The target is a DUF1257 domain-containing protein from an unclassified Nostoc, and the sequence used may be just one domain of it. The binding site spans helices, loops and a little strand, with a mix of polar, charged and hydrophobic side chains.

Target sequence: MSHFSQIAVKFKDQSCLVEALQRLGFYPQIHHKPVNLYGYQGDKREQVAHIVVPRNQISYDSNDLGFYWNGFEYECLISEFDQRWGQAARDKGLGSQFVPKLQEQY

The binder is a nanobody, with residues numbered sequentially along each chain rather than by an antibody scheme.

Starting nanobody: QVQLVESGGGLVQPGGSLRLSCAASGITFSKYAAGWYRQAPGKQRELVARSLTDGSTFYADSVKGRFTISRDNDKSTVYLQMNSLKPEDTAVYYCNIGSYDYDTGEFYESWGQGTQVTVSS

In silico complex, binder last:
Amino acid sequence: MSHFSQIAVKFKDQSCLVEALQRLGFYPQIHHKPVNLYGYQGDKREQVAHIVVPRNQISYDSNDLGFYWNGFEYECLISEFDQRWGQAARDKGLGSQFVPKLQEQY
Amino acid sequence: QVQLVESGGGLVQPGGSLRLSCAASGITFSKYAAGWYRQAPGKQRELVARSLTDGSTFYADSVKGRFTISRDNDKSTVYLQMNSLKPEDTAVYYCNIGSYDYDTGEFYESWGQGTQVTVSS
Repeated sequence: MSHFSQIAVKFKDQSCLVEALQRLGFYPQIHHKPVNLYGYQGDKREQVAHIVVPRNQISYDSNDLGFYWNGFEYECLISEFDQRWGQAARDKGLGSQFVPKLQEQY
Repeated sequence: QVQLVESGGGLVQPGGSLRLSCAASGITFSKYAAGWYRQAPGKQRELVARSLTDGSTFYADSVKGRFTISRDNDKSTVYLQMNSLKPEDTAVYYCNIGSYDYDTGEFYESWGQGTQVTVSS
């Protein structure tokens, strides 16, 4: 089962993060209360996030992409498989350059 | 049902200009984000420019100041004006449209077939 990696991304402004995701071609959902992320089988995972890119925007064999507000900053929750080996997710931009490019657009 | 018709690619000298067009049919175009991506041989496809439904636009750093995206919702068309072209801009350029229905969770995305842009001295 693909695990979520939690990556410190130093994002503090919701609007800036949402706009950066939109610039990269994603359509993030914004939730006032955190919602559960979904895994590649359509299964509800324990991880929660306030900003979610649903997996159907990435690949149907991907996990959701999430950003959780921890009280000080957002933490990125991203599929370990998508980042390293998932070809469809990497073609959508979730490879090793995702976080650097997101930071550039932030 | 949705069709994207791209035009405007070709061969041009460095410093030249081209204007790409992508006409969409079968959709309510004003509901869709539209944009241009490009892929050079041996490289991953990259974002060039996007035009969002709220009128905002985004550009890759490598094309800022040289390329301009615009849209005409009445003609269901998105344009990419490419000025001061460089050999590094050589690629197949793809039109993209996308929308996400926040109420239903439905995502739709469509790609054009691509148009070749070649910048050669």

At the outset, the nanobody's CDR2 loop meets the target around Gln22 and Arg23, while CDR3 gathers around the target's Tyr27. All structures and outcomes here are computed, not measured, so real binding may differ. Each step makes one or more replacements in the running best, initially this starting design.

## Step 1: L52Y

With L52Y, is binding to the target tightened or loosened?

Prediction: Greatly loosened, by the look of it. The starting design stays.

The binder's Leu52, in CDR2, makes no consistent contact with the target, yet with tyrosine there the complex cannot be modelled reliably. Lost contacts do not explain this. The larger, rigid ring may not fit beside the target's Gln22 and Arg23.

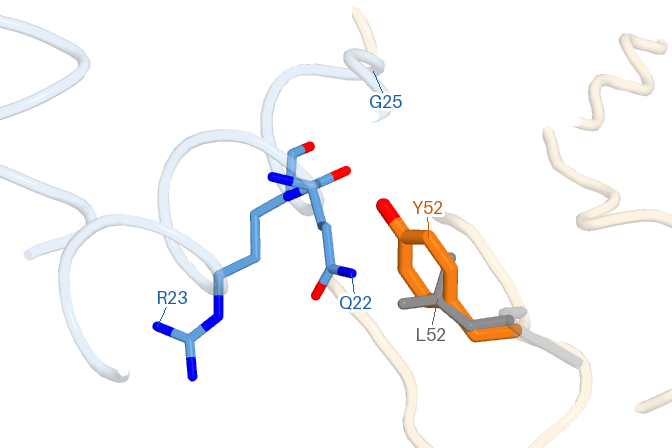
L52Y is laid onto the earlier pose near target Gln22, Arg23 and Gly25, with the old side chain gray, the new one orange and target residues blue. These views use one predicted model apiece and draw its polar contacts as dashes; the text follows the consensus of the predictions, so the two can differ.

## Step 2: F58Y

How does F58Y alter the way the binder recognises the target?

Prediction: Recognition improves, and this variant becomes the running best.

In CDR2, Phe58 rests against the target's Gln22 and Arg23. Tyr58 keeps Arg23 and exchanges Gln22 for Leu24 and Gln105. Its hydroxyl plausibly suits this partly polar surface while the ring preserves packing. The binder's framework residues Gln44 and Arg45 also reach target Arg90 and Asp91, although CDR3 loses contacts with target Asn56 and Gln57.

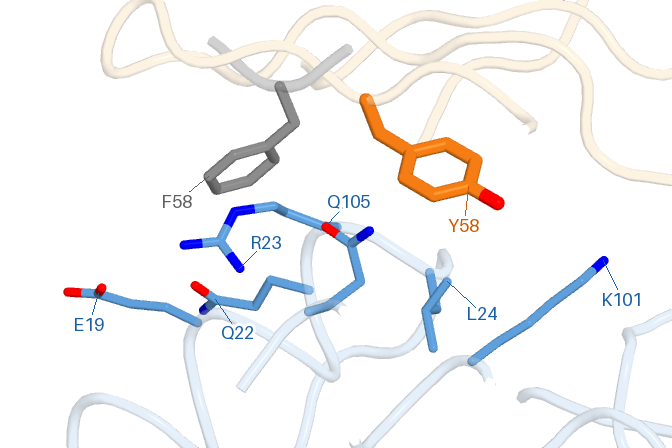
F58Y is shown with target Gln22, Arg23, Leu24 and Gln105 among its neighbours.

## Step 3: G98S, S99H and E109N

Is the variant with G98S, S99H and E109N worth synthesizing for tighter binding?

Prediction: No, it probably binds far worse, and it is set aside.

All three positions are in CDR3. The backbone of Gly98 hydrogen-bonds to target Tyr27, Ser99 only grazes that residue, and Glu109 forms a salt bridge with target Lys92. The variant has no dependable binding arrangement. Neutral asparagine cannot keep the salt bridge, but either of the other replacements could also be responsible.

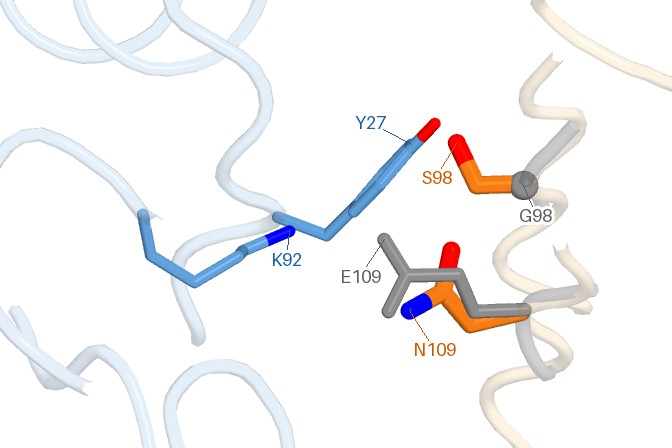
E109N and G98S are laid onto the earlier pose beside target Tyr27 and Lys92.

## Step 4: Y58H

How does Y58H look for binding?

Prediction: Very poor; binding deteriorates sharply, so Tyr58 stays.

The binder's Tyr58 lies against target Arg23, Leu24 and Gln105. With histidine, the nanobody's placement becomes uncertain. Histidine is aromatic too, but its smaller, more polar ring probably covers Leu24 and the hydrocarbon part of Arg23 less well.

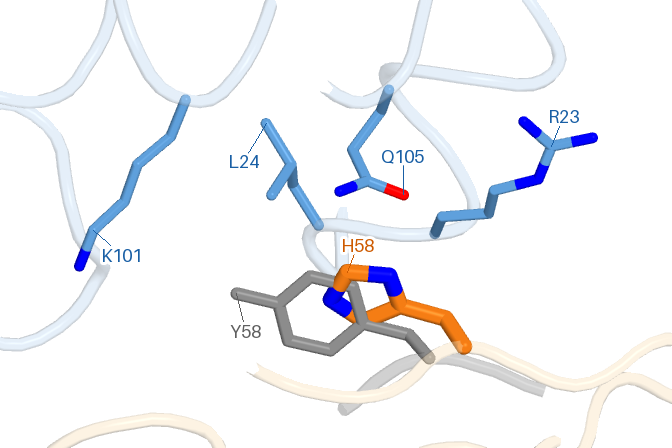
Y58H is shown with target Arg23, Leu24, Lys101 and Gln105.

## Step 5: Y58Q

What is the expected effect of Y58Q on binding?

Prediction: It is expected to diminish binding greatly, and is not kept.

Glutamine can form hydrogen bonds, but it lacks the flat face that Tyr58 presents to target Arg23, Leu24 and Gln105. Again no trustworthy complex emerges, suggesting that a polar tip cannot stand in for the ring.

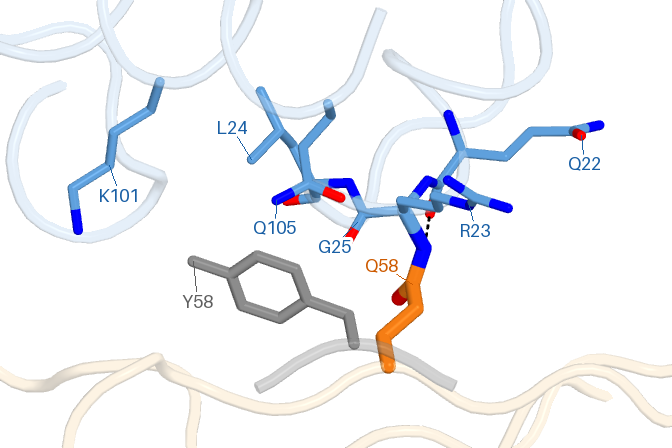
Y58Q is shown among target residues including Arg23, Leu24 and Gln105.

## Step 6: L52D, T57Q and G98L

Is binding enhanced by the variant with L52D, T57Q and G98L?

Prediction: No, it is greatly diminished. The running best is unchanged.

In the running best, the binder's Leu52 now nestles against target Gln22 and Arg23, nearby Thr57 brushes Arg23, and the Gly98 backbone bonds to target Tyr27. The variant finds no convincing fit. Aspartate puts charge in place of a hydrophobic contact, and leucine adds bulk beside Tyr27, but the effects of the three replacements cannot be separated.

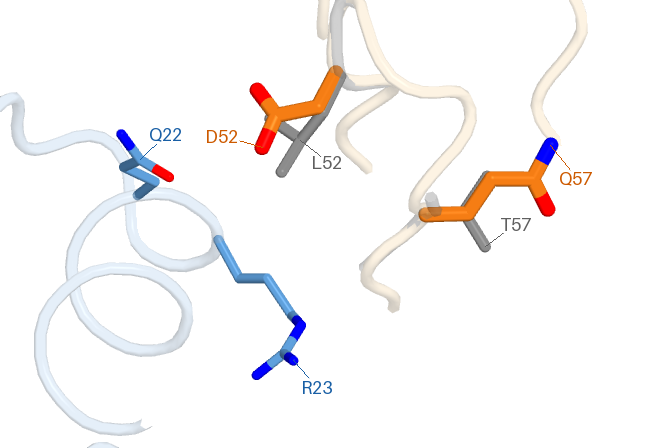
L52D and T57Q are laid onto the earlier pose beside target Gln22 and Arg23.

## Step 7: L52Q

Does L52Q tighten or loosen binding?

Prediction: It appears to loosen it, so Leu52 stays.

The binder's Gln52 gains a hydrogen bond to the backbone of target Gln22, but gives up leucine's packing against Gln22 and Arg23. A bond near the surface must compete with water, and this one apparently does not repay the lost hydrophobic contact.

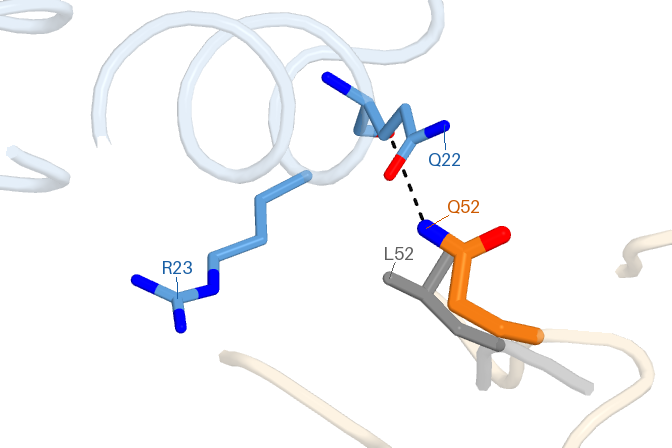
L52Q is shown with target Gln22 and Arg23.

## Step 8: R50I, G98V and Y100A

How do R50I, G98V and Y100A together alter recognition of the target?

Prediction: Recognition worsens severely, and none is carried forward.

Arg50, in CDR2, hydrogen-bonds to the target's Gln22 backbone and Tyr27, and lies over Gly25. In CDR3, Gly98 bonds to Tyr27, while Tyr100 contacts Tyr27 and Gln29 and hydrogen-bonds to the latter. The variant cannot be placed with confidence. Isoleucine and alanine side chains cannot make those bonds, and valine may constrain the loop, though no single cause is isolated.

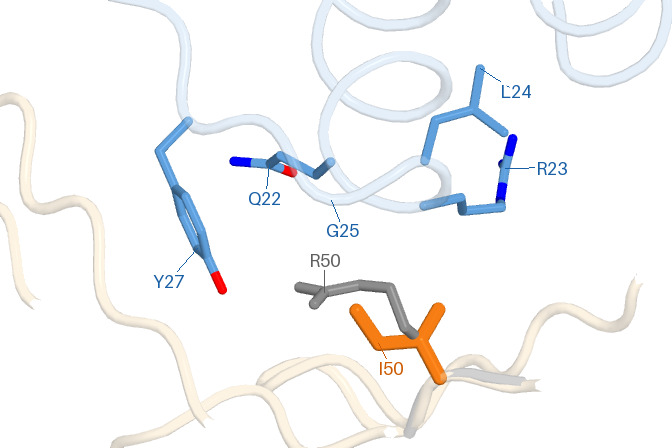
R50I is laid onto the earlier pose near target Gln22, Gly25 and Tyr27.

## Step 9: G98R

Is G98R worth making if the goal is tighter binding?

Prediction: No, it probably binds worse, and it is dropped.

Glycine offers only its backbone bond to target Tyr27. Arg98 instead leans on Tyr27 and bonds to the target's Gly25 backbone, but brings positive charge close to target Lys92. The binder's Tyr100 also loses its packing against target Gln29. Repulsion and bulk may outweigh the new contacts.

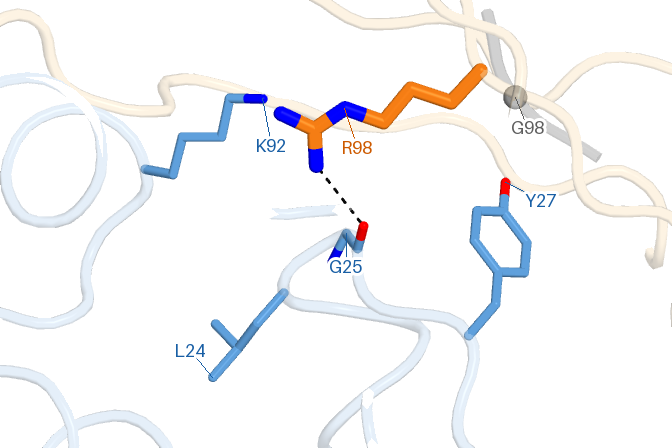
G98R is shown with target Leu24, Gly25, Tyr27 and Lys92.

## Step 10: L52G

What is the outlook for binding with L52G?

Prediction: Poor; binding deteriorates, and leucine is retained.

Removing the side chain ends this position's contact with target Gln22 and Arg23. Taken with the tyrosine and glutamine variants, this suggests that binder position 52 suits a medium-sized hydrophobic residue.

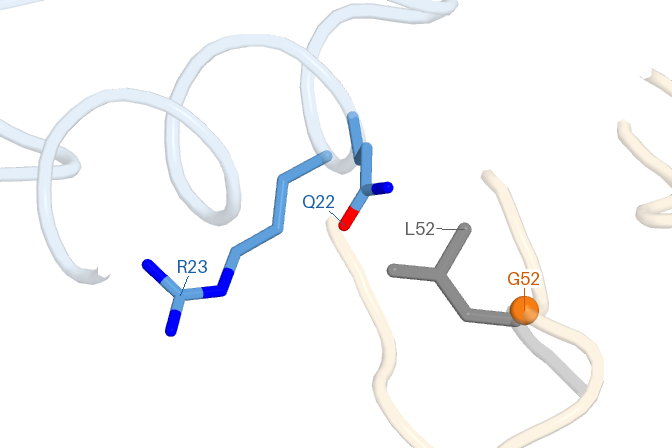
L52G is shown with target Gln22 and Arg23.

## Step 11: G98N

What effect should G98N have on binding?

Prediction: It is expected to enhance binding, and joins F58Y in the running best.

The binder's Asn98 keeps the backbone bond to target Tyr27 and adds both a side-chain hydrogen bond and packing there. Short and neutral, it seems to use the space without arginine's repulsion from target Lys92. CDR3 regains its contacts with target Asn56 and Gln57. In exchange, the binder loses the bonds from Arg45 to target Asp91 and from Tyr102 to target Gln22, as well as Tyr100's packing against target Gln29.

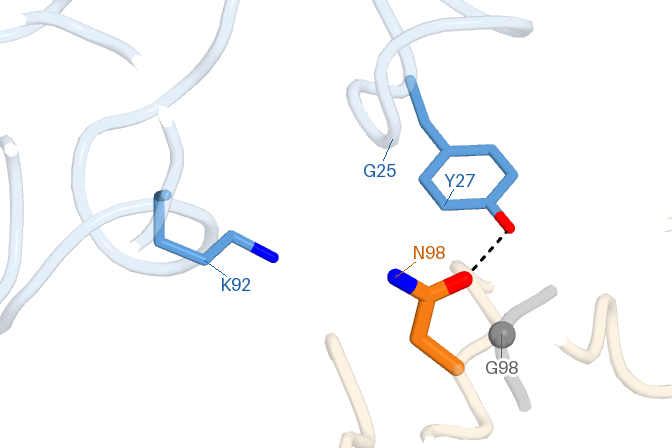
G98N is shown with target Gly25, Tyr27 and Lys92.

## Step 12: R50K, N98I and G105R

Do R50K, N98I and G105R together enhance binding?

Prediction: No, binding is greatly diminished. The running best stands.

The binder's Arg50 bonds to target Tyr27 and to the backbones of Gln22 and Arg23. Asn98 engages Tyr27, and the backbone of Gly105, in CDR3, bonds to target Asn56. No reliable complex survives the replacements. Lysine keeps the charge but lacks arginine's broad array of hydrogen-bond donors, isoleucine removes the amide, and arginine adds bulk at 105. Any of these might contribute.

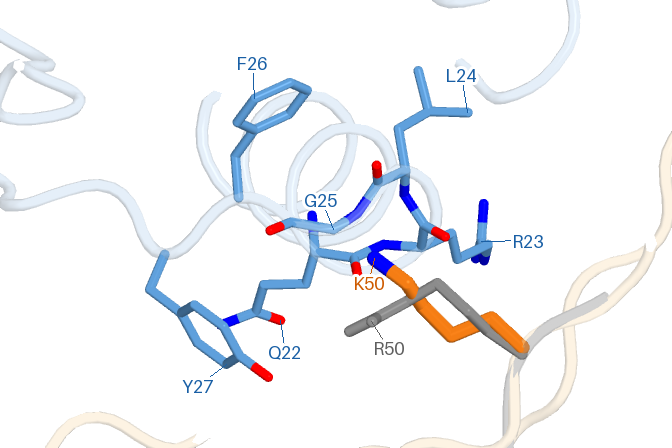
R50K is laid onto the earlier pose beside target residues Gln22 through Tyr27.

## Step 13: Y108F

With Y108F, is binding tightened or loosened?

Prediction: Seemingly neither, so Tyr108 stays.

Although it belongs to CDR3, position 108 makes no lasting target contact with either ring. The hydroxyl appears to have little role at the interface.

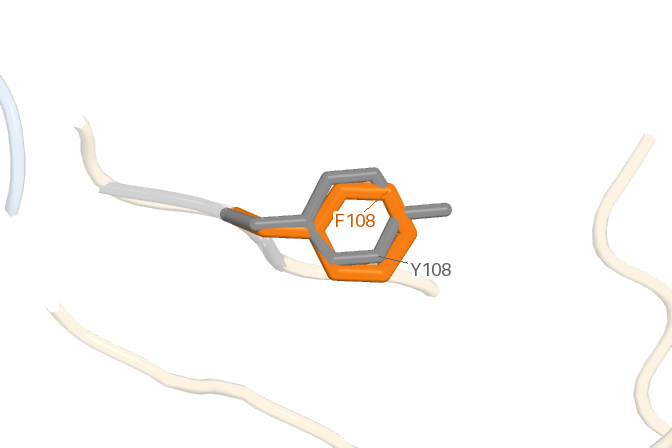
Y108F is shown with no target residue close enough to be drawn.

## Step 14: Y102D

How does Y102D change recognition of the target?

Prediction: Recognition worsens greatly, and the replacement is discarded.

Tyr102, in CDR3, sits against the target's Tyr27, whereas Asp102 holds no steady contact. Aspartate is probably too short to reach, and its carboxylate is a poor partner for an aromatic face.

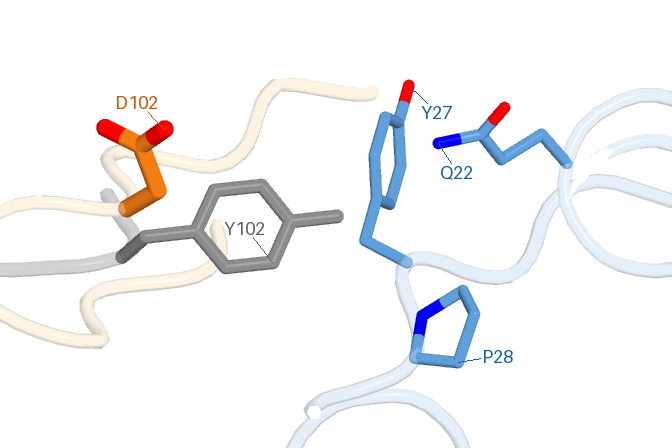
Y102D is shown with target Gln22, Tyr27 and Pro28.

## Step 15: S99T, G105N and F107Y

Is the variant with S99T, G105N and F107Y worth synthesizing?

Prediction: Yes, it likely binds better. All three enter the running best.

Within CDR3, Thr99 only skims target Tyr27, as serine does. Asn105 keeps the backbone bond to target Asn56 and adds a hydrogen bond to Gln29. Tyr107 preserves phenylalanine's packing against target Tyr27, Asn56 and Gln57, and adds a bond to Lys92. Elsewhere, the binder's Tyr102 gains a bond to the target's Pro28 backbone, while Arg50 loses its bond to Tyr27. Adding polar groups while keeping existing contacts plausibly explains the gain, but the credit belongs to the set.

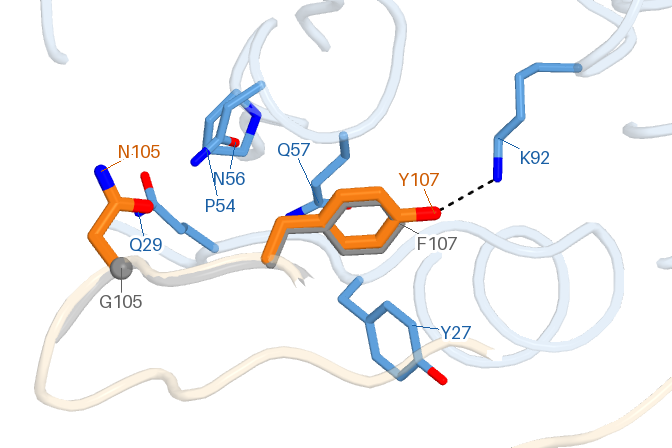
F107Y and G105N are shown with target Tyr27, Gln29, Asn56, Gln57 and Lys92.

## Step 16: Y102R

How does Y102R look for binding?

Prediction: Unremarkable, with binding about the same. Tyr102 stays.

Arg102 gives up the packing against target Tyr27, but keeps the bond to the Pro28 backbone and adds one to Gln22. The binder's Arg50 recovers its bond to Tyr27, while Tyr100 loses contact with target Gln57 and Asn105 its bond to target Asn56. These exchanges seem to balance. Unlike aspartate, arginine has the reach and hydrogen-bond donors to stay engaged.

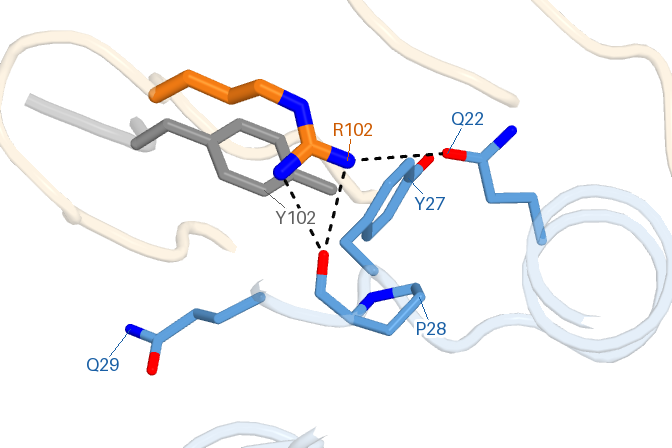
Y102R is shown with target Gln22, Tyr27, Pro28 and Gln29.

## Step 17: Y58N

What is Y58N expected to do to binding?

Prediction: It is expected to diminish binding greatly, and is not adopted.

The binder's Asn58 still touches target Arg23 but no longer reaches Leu24 or Gln105. The losses spread: Arg50 and Asn98 lose bonds to the target backbone at Arg23 and Gly25 respectively, and Leu52 leaves target Gln22. The large ring appears to help seat the surrounding interface.

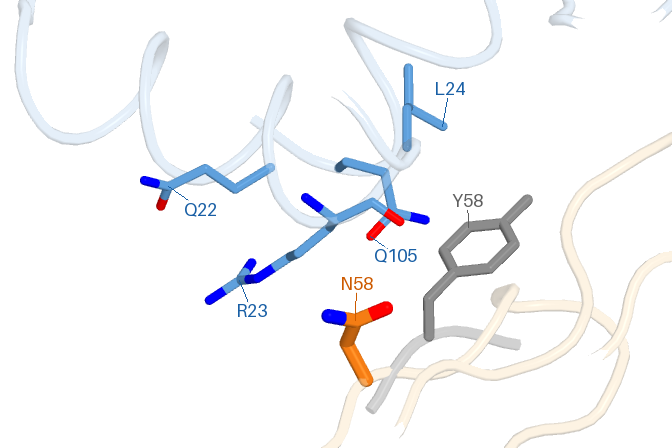
Y58N is shown with target Gln22, Arg23, Leu24 and Gln105.

## Step 18: Y107L

Is binding enhanced by Y107L?

Prediction: No, it is diminished, so Tyr107 stays.

Leu107 still meets target Tyr27 and Gln57, but loses the Asn56 contact and the bond to Lys92. The binder's Arg45 regains its bond to target Asp91, while Gln44, Asn98 and Tyr102 lose bonds to target Arg90, Gly25 and Pro28. Hydrophobicity alone seems insufficient for this partly polar patch.

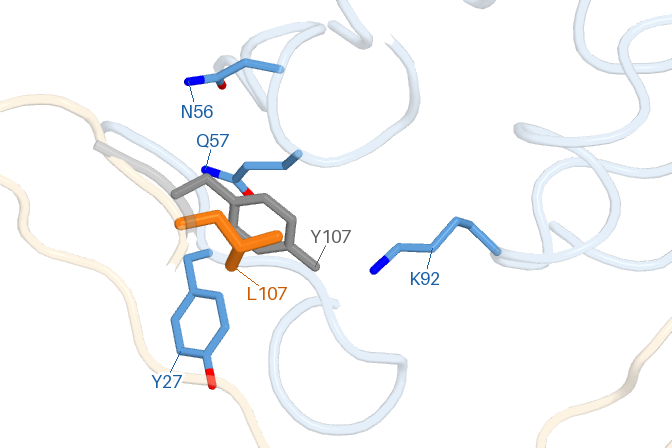
Y107L is shown with target Tyr27, Asn56, Gln57 and Lys92.

## What the predictions favor

The overall best is the design from step 15, carrying F58Y, G98N, S99T, G105N and F107Y. Its interface is modelled with confidence, and it is predicted to bind far better than the start.

Final nanobody: QVQLVESGGGLVQPGGSLRLSCAASGITFSKYAAGWYRQAPGKQRELVARSLTDGSTYYADSVKGRFTISRDNDKSTVYLQMNSLKPEDTAVYYCNINTYDYDTNEYYESWGQGTQVTVSS

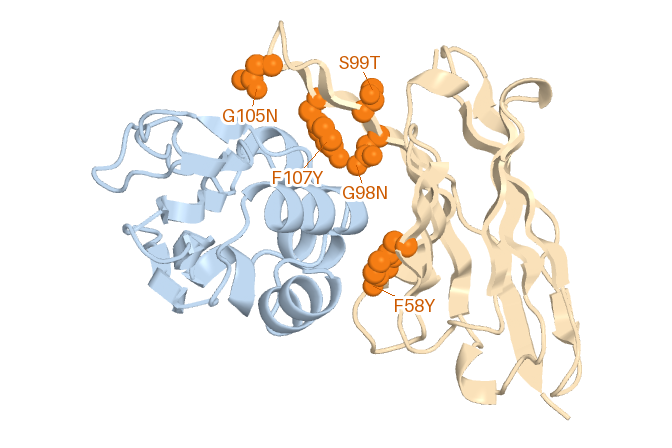
The whole final complex is shown with the target pale blue, the binder pale orange and the side chains that differ from the start as orange spheres.

Against the target's Gln22 to Leu24 stretch, the predictions favor a large aromatic ring at binder position 58, with tyrosine ahead of phenylalanine, and a medium-sized hydrophobic leucine at 52. Arg50 bonds to the target backbone here, though it is never replaced alone.

Around target Tyr27, they favor short, neutral asparagine at binder position 98 and a long side chain able to donate hydrogen bonds, tyrosine or arginine, at 102. Tyr107 combines packing with a bond to target Lys92. Tyr100 and Asn105 bond to target Gln29, and Glu109 pairs with Lys92, but their individual worth is untested.

The predictions argue against smaller polar residues at binder position 58, tyrosine, glutamine or glycine at 52, arginine at 98, aspartate at 102 and leucine at 107. Overall, they favor adding hydrogen bonds where the existing packing can be kept.